# Mutating a minibinder against the UPF0102 protein DDY70_00505

The target was DDY70_00505, a UPF0102 family protein from Eubacteriales, or possibly one domain of it. Its site combined a greasy N-terminal helix, a following stretch with charged side chains, an exposed strand edge and part of a later helix.

Target sequence: MKILDLLTPKRITGNYGEKQAAKYLRRHGYKILARNYVAAGAEIDLVARTRDTTVFVEVKTRREGHESPCEPRPASAVTPEKQRKIISAARAFMRRERAVSRLRFDIAEVILYDEKKPKVKEIRHLISAFSLDTAYQR

Starting binder, 78 residues: DDEKDKIPLPSFLVRNPDNPNEYFLFLFAYRKSIGLYEMTIARLYIDESGRPRAEPIPETMNMDDEAYEKMLRELRSQ

None of these binders was made or assayed, so all structures and binding effects are predictions.

Initially, the binder's sheet and C-terminal helix covered target I3, L4, L6 and L7. Binder residues 60 to 64 made backbone hydrogen bonds along target R35 to V38, while binder L36 rested against target Y37 and R96. Each candidate was built from, and compared with, the best design so far, called the incumbent.

## D64->K and Q78->H

Combining D64->K with Q78->H gave a predicted loss, and the starting design remained the incumbent. Binder D64, in a loop, had hydrogen-bonded backbone to backbone with target V38 and touched A39, while the terminal Q78 had met target I3. The candidate could not be placed reliably, leaving it unclear whether the charge reversal or the new ring was responsible.

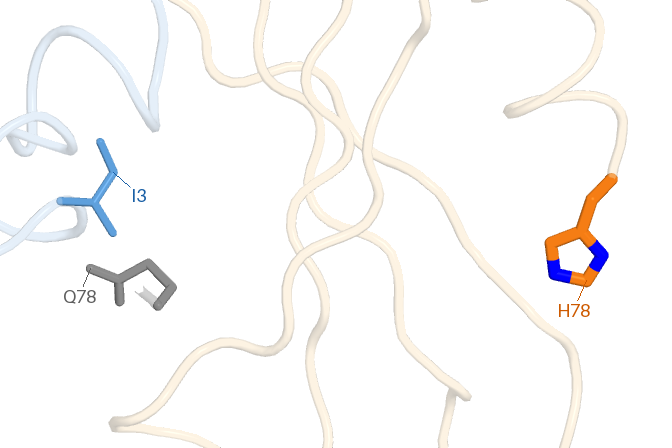
Q78->H near target I3, overlaid on the earlier design's pose, with the old side chain gray, the new one orange and target residues blue. Here and below, any dashes link polar atoms that lie close in one sampled model; the description keeps to bonds found in a majority of the models.

## G35->A

Predicted affinity was essentially unchanged by G35->A, which was not kept. Both glycine and alanine at this binder strand position hydrogen-bonded to target R96 through the backbone, so the added methyl group appeared neither to help nor to interfere.

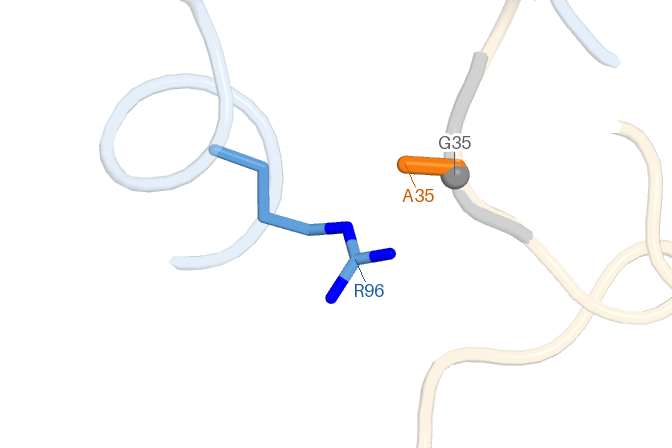
G35->A beside target R96.

## N62->Y

N62->Y was predicted to diminish binding and was dropped. Binder N62 lay in the strand pairing with the target, where it touched A34, made main-chain hydrogen bonds with R35, N36 and V38, and also bonded to the R35 backbone through its side chain. Tyrosine yielded no trustworthy arrangement of the complex. Its long ring may have been unable to replace that short-range side-chain bond.

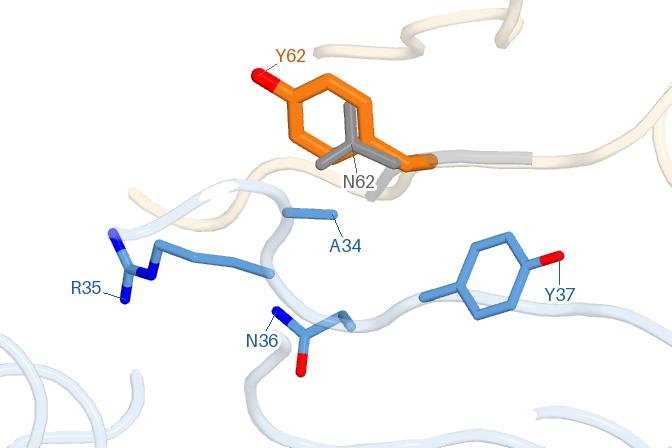
N62->Y with target A34, R35, N36 and Y37.

## N62->H

With N62->H, predicted affinity was higher, making this the new incumbent. Histidine preserved the strand pairing, the A34 contact and the side-chain bond to the target R35 backbone, and it also reached target Y37. Its compact ring can donate a hydrogen bond much as asparagine does while offering more flat surface, which plausibly explained the gain.

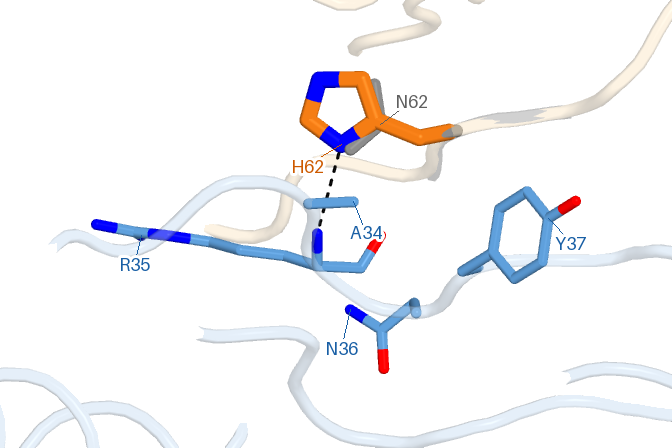
N62->H with target A34, R35, N36 and Y37.

## H62->S and L75->Q

A large predicted loss followed H62->S with L75->Q, and both were discarded. Serine shortened the binder side chain that had reached target A34, Y37 and the R35 backbone. Glutamine put a polar amide on the binder helix where leucine had covered target I3. Either could have hurt, but the candidate's position on the target was too uncertain to say.

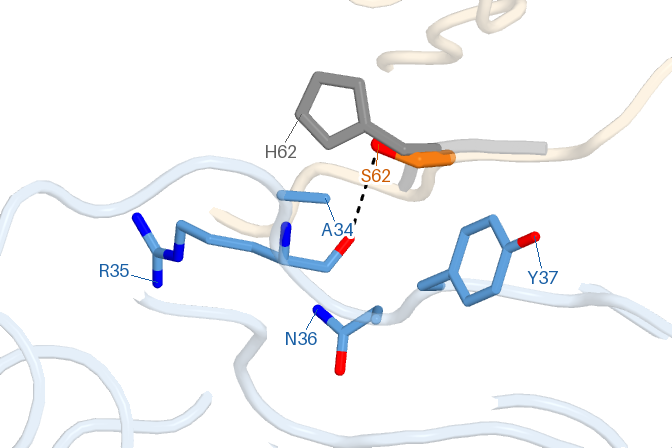
H62->S near target A34, R35, N36 and Y37.

## F26->I and M61->W

The pair F26->I and M61->W was expected to enhance affinity and entered the incumbent. In the binder's sheet, I26 maintained the phenylalanine's contact with target I3. In the pairing strand, M61 had touched target V38, whereas W61 lay against L6, R11 and N36, a mixed surface that could suit a broad indole ring.

The neighbors shifted too. Binder M39 met target I3, M63 took over at V38, and E74 bonded to the K2 backbone, while binder M71 left L6 and Q78 left I3. Neither mutation was tried alone, so the credit belonged to the pair.

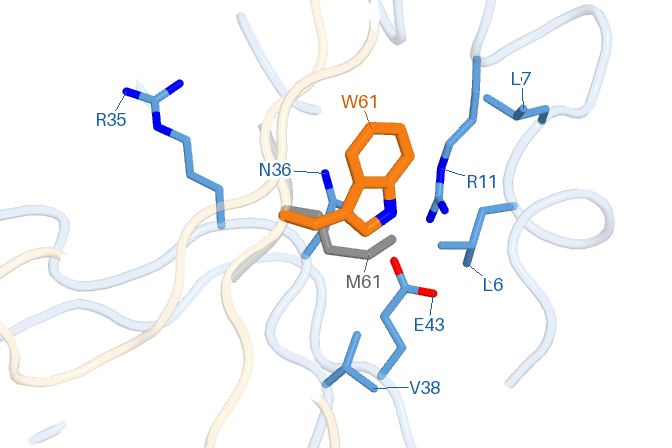
M61->W among target L6, L7, R11, R35, N36, V38 and E43.

## Y37->P

Mutating the binder's own Y37->P brought a predicted gain and was carried forward. Neither residue made a persistent target contact from this strand position, although binder M71 newly reached target V38. Proline restricts the backbone and might have adjusted the binder's shape, but the contacts offered no direct explanation.

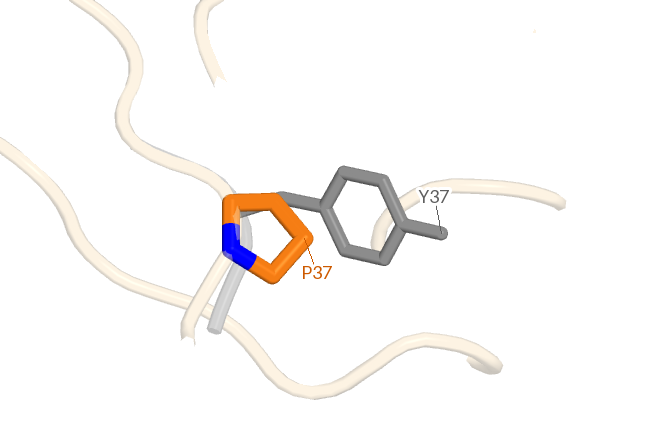
Binder Y37->P, with no target residue near enough to be drawn.

## L36->A

The predicted effect of L36->A was negative, so leucine stayed. From its strand, binder L36 had nestled against target Y37 and R96, whereas alanine only grazed R96. A methyl group was probably too short to cover the aromatic ring and the arginine's hydrocarbon stem.

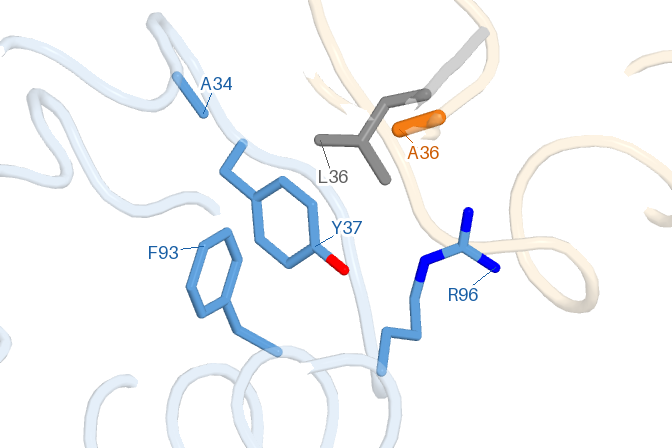
L36->A facing target A34, Y37, F93 and R96.

## P58->D and H62->Y

Predicted affinity was far lower with P58->D and H62->Y, and the incumbent stood. Binder P58, in a loop, had fitted against target T13 and G14. Aspartate lost that fit, although it touched target K19 and retained the backbone bond to it. Binder Y62 kept the strand pairing and contacted target A34 and R35, but lacked histidine's side-chain bond to the R35 backbone. That agreed with the earlier tyrosine result, though either mutation could have contributed here.

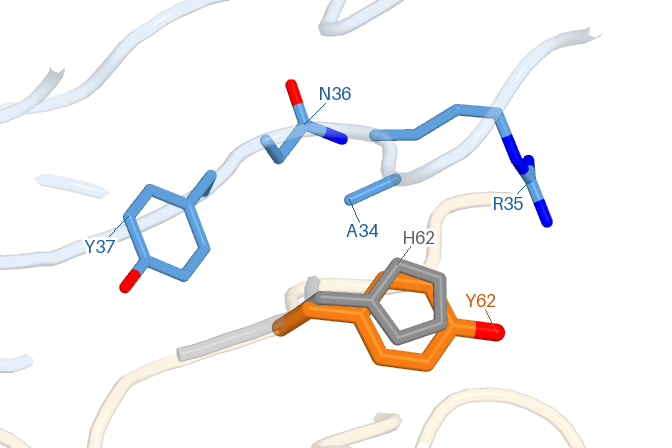
H62->Y with target A34, R35, N36 and Y37.

## M39->Y and K70->L

Together, M39->Y and K70->L were expected to reduce affinity sharply and were rejected. Binder M39 had extended from the sheet to target I3, while K70, on the helix, had only brushed target M1. A rigid tyrosine might have crowded a space that flexible methionine fitted, but no dependable model of the complex emerged to separate the two mutations.

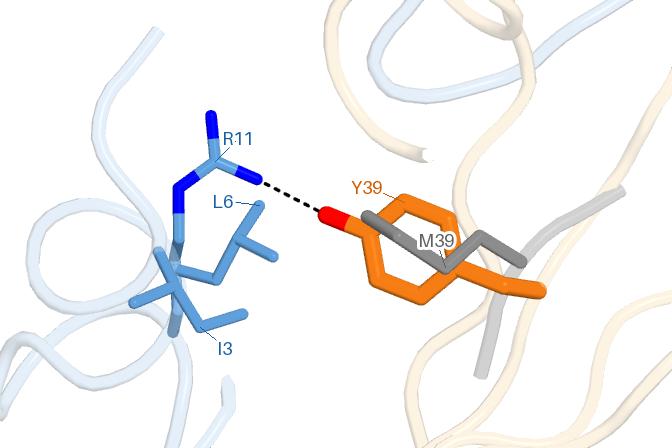
M39->Y near target I3, L6 and R11.

## L36->Y and I57->L

L36->Y with I57->L produced a large predicted loss, leaving the incumbent in place. Binder Y36 kept target Y37 and R96 and added F93, and L57, in a loop, still met target I12. Elsewhere, binder F24 lost target L4 and P58 lost T13. The bulkier ring or the differently branched leucine may have nudged the binder out of position, outweighing the extra contact.

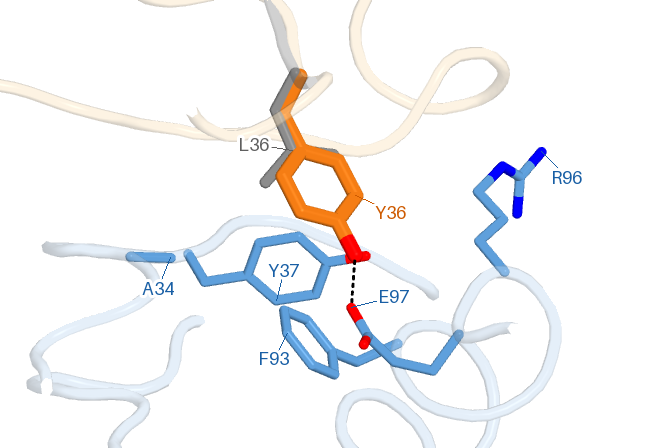
L36->Y with target A34, Y37, F93, R96 and E97.

## I34->L and L75->M

I34->L plus L75->M was predicted to boost binding, and both joined the incumbent. In a binder loop, L34 settled against target L33, which isoleucine had only skimmed. On the binder helix, M75 continued to cover target I3. Both positions stayed hydrophobic, and the closer fit at L33 was a plausible, though not isolated, source of the gain.

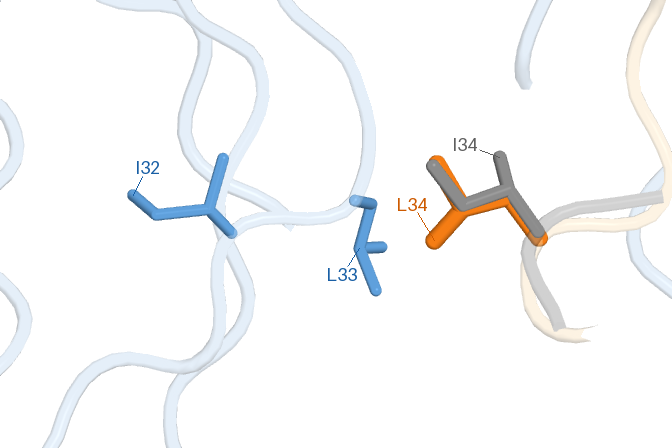
I34->L beside target I32 and L33.

## E74->R

For E74->R, predicted affinity was lower, and glutamate was retained. Both side chains lay against target K2 from the binder helix. Placing a positive charge beside that lysine was probably less favorable than a negative one, although glutamate had shown no salt bridge.

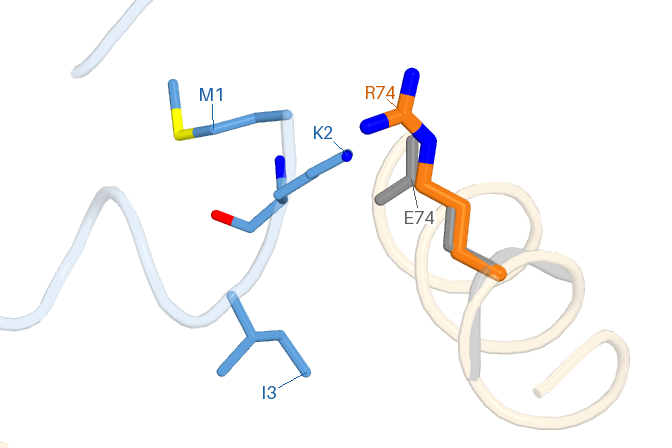
E74->R near target M1, K2 and I3.

## E74->L

E74->L had a negative predicted effect and was also set aside. Leucine lost target K2 and made only glancing contact with M1, and a new salt bridge between binder D65 and target R96 did not compensate. Taken with the arginine result, this suggested that an acidic side chain suited the target's positively charged N-terminus.

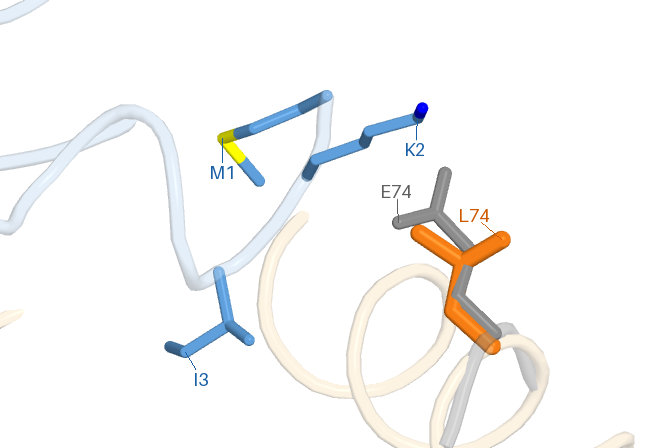
E74->L near target M1, K2 and I3.

## F24->L and P58->K

The candidate carrying F24->L and P58->K showed a predicted loss and was not adopted. In the binder's sheet, F24 had spanned target L4 and L7, but the smaller leucine reached only L7. Binder K58 kept the backbone bond to target K19 while giving up T13 and G14. Both mutations shed contacts, so neither could be singled out.

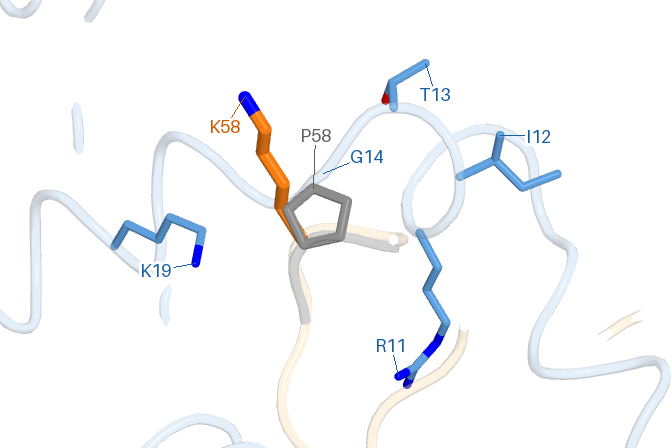
P58->K with target R11, I12, T13, G14 and K19.

## P58->Y

On its own, P58->Y was predicted to diminish binding greatly, and proline stayed. Tyrosine lost target T13, G14 and the backbone bond to K19, sitting only loosely by N15 and K19. Binder P17 and F24 also came away from target L4, and E59 from R11. Every replacement at position 58 had lost T13 and G14, suggesting that proline's compact, rigid ring seated this loop.

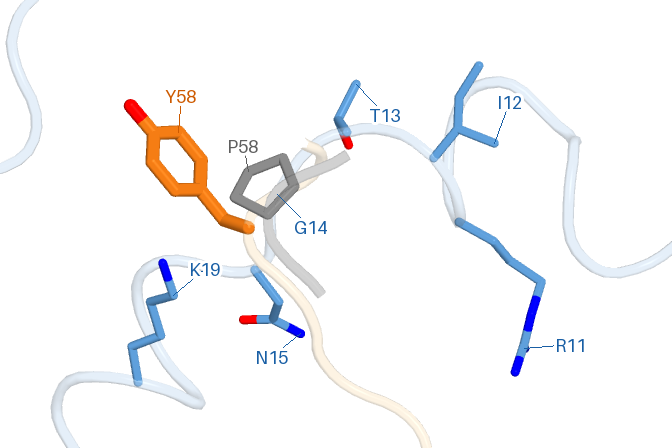
P58->Y with target R11, I12, T13, G14, N15 and K19.

## The final design

The best design overall carried F26->I, I34->L, Y37->P, M61->W, N62->H and L75->M. Its predicted affinity was far higher than that of the start, and its interface was modelled with confidence.

Final sequence: DDEKDKIPLPSFLVRNPDNPNEYFLILFAYRKSLGLPEMTIARLYIDESGRPRAEPIPETWHMDDEAYEKMLREMRSQ

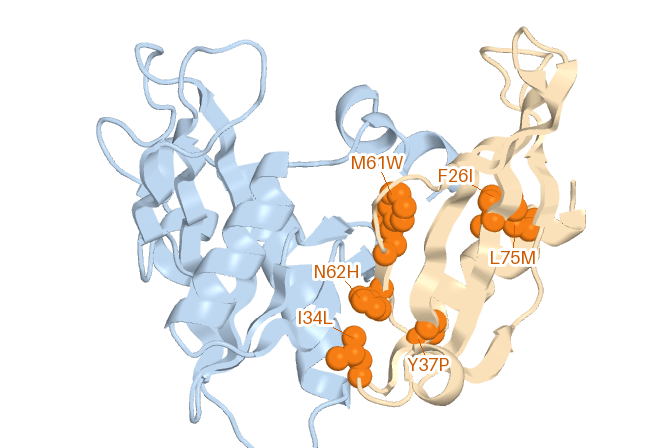
The final complex, with the target pale blue, the binder pale orange and side chains that differ from the start as orange spheres.

## What this target wants from a binder

The predictions favored hydrophobic cover for the target's N-terminal helix. Binder I26, F28, M39, M71 and M75 surrounded target I3, binder V14, P17 and F24 met L4, F24 and I41 met L7, and W61 met L6. Just beside this patch, glutamate at binder position 74 suited target K2 better than arginine or leucine.

Along the target's R35 to V38 strand, they favored backbone pairing through binder residues 60 to 64, with histidine at 62 as a compact donor to the R35 backbone. Proline was preferred at binder 58, against target T13 and G14, and at binder 37, away from direct contact. Leucine suited binder 36, against target Y37 and R96, and was part of a favorable pair at binder 34, against target L33.

The clearest things to avoid were tyrosine at binder 58 or 62, alanine at 36, and replacing the acid at 74. Tyrosine at 36 or 39, a smaller residue at 24, serine at 62 and glutamine at 75 appeared only in pairs with predicted losses, so the case against each was less certain.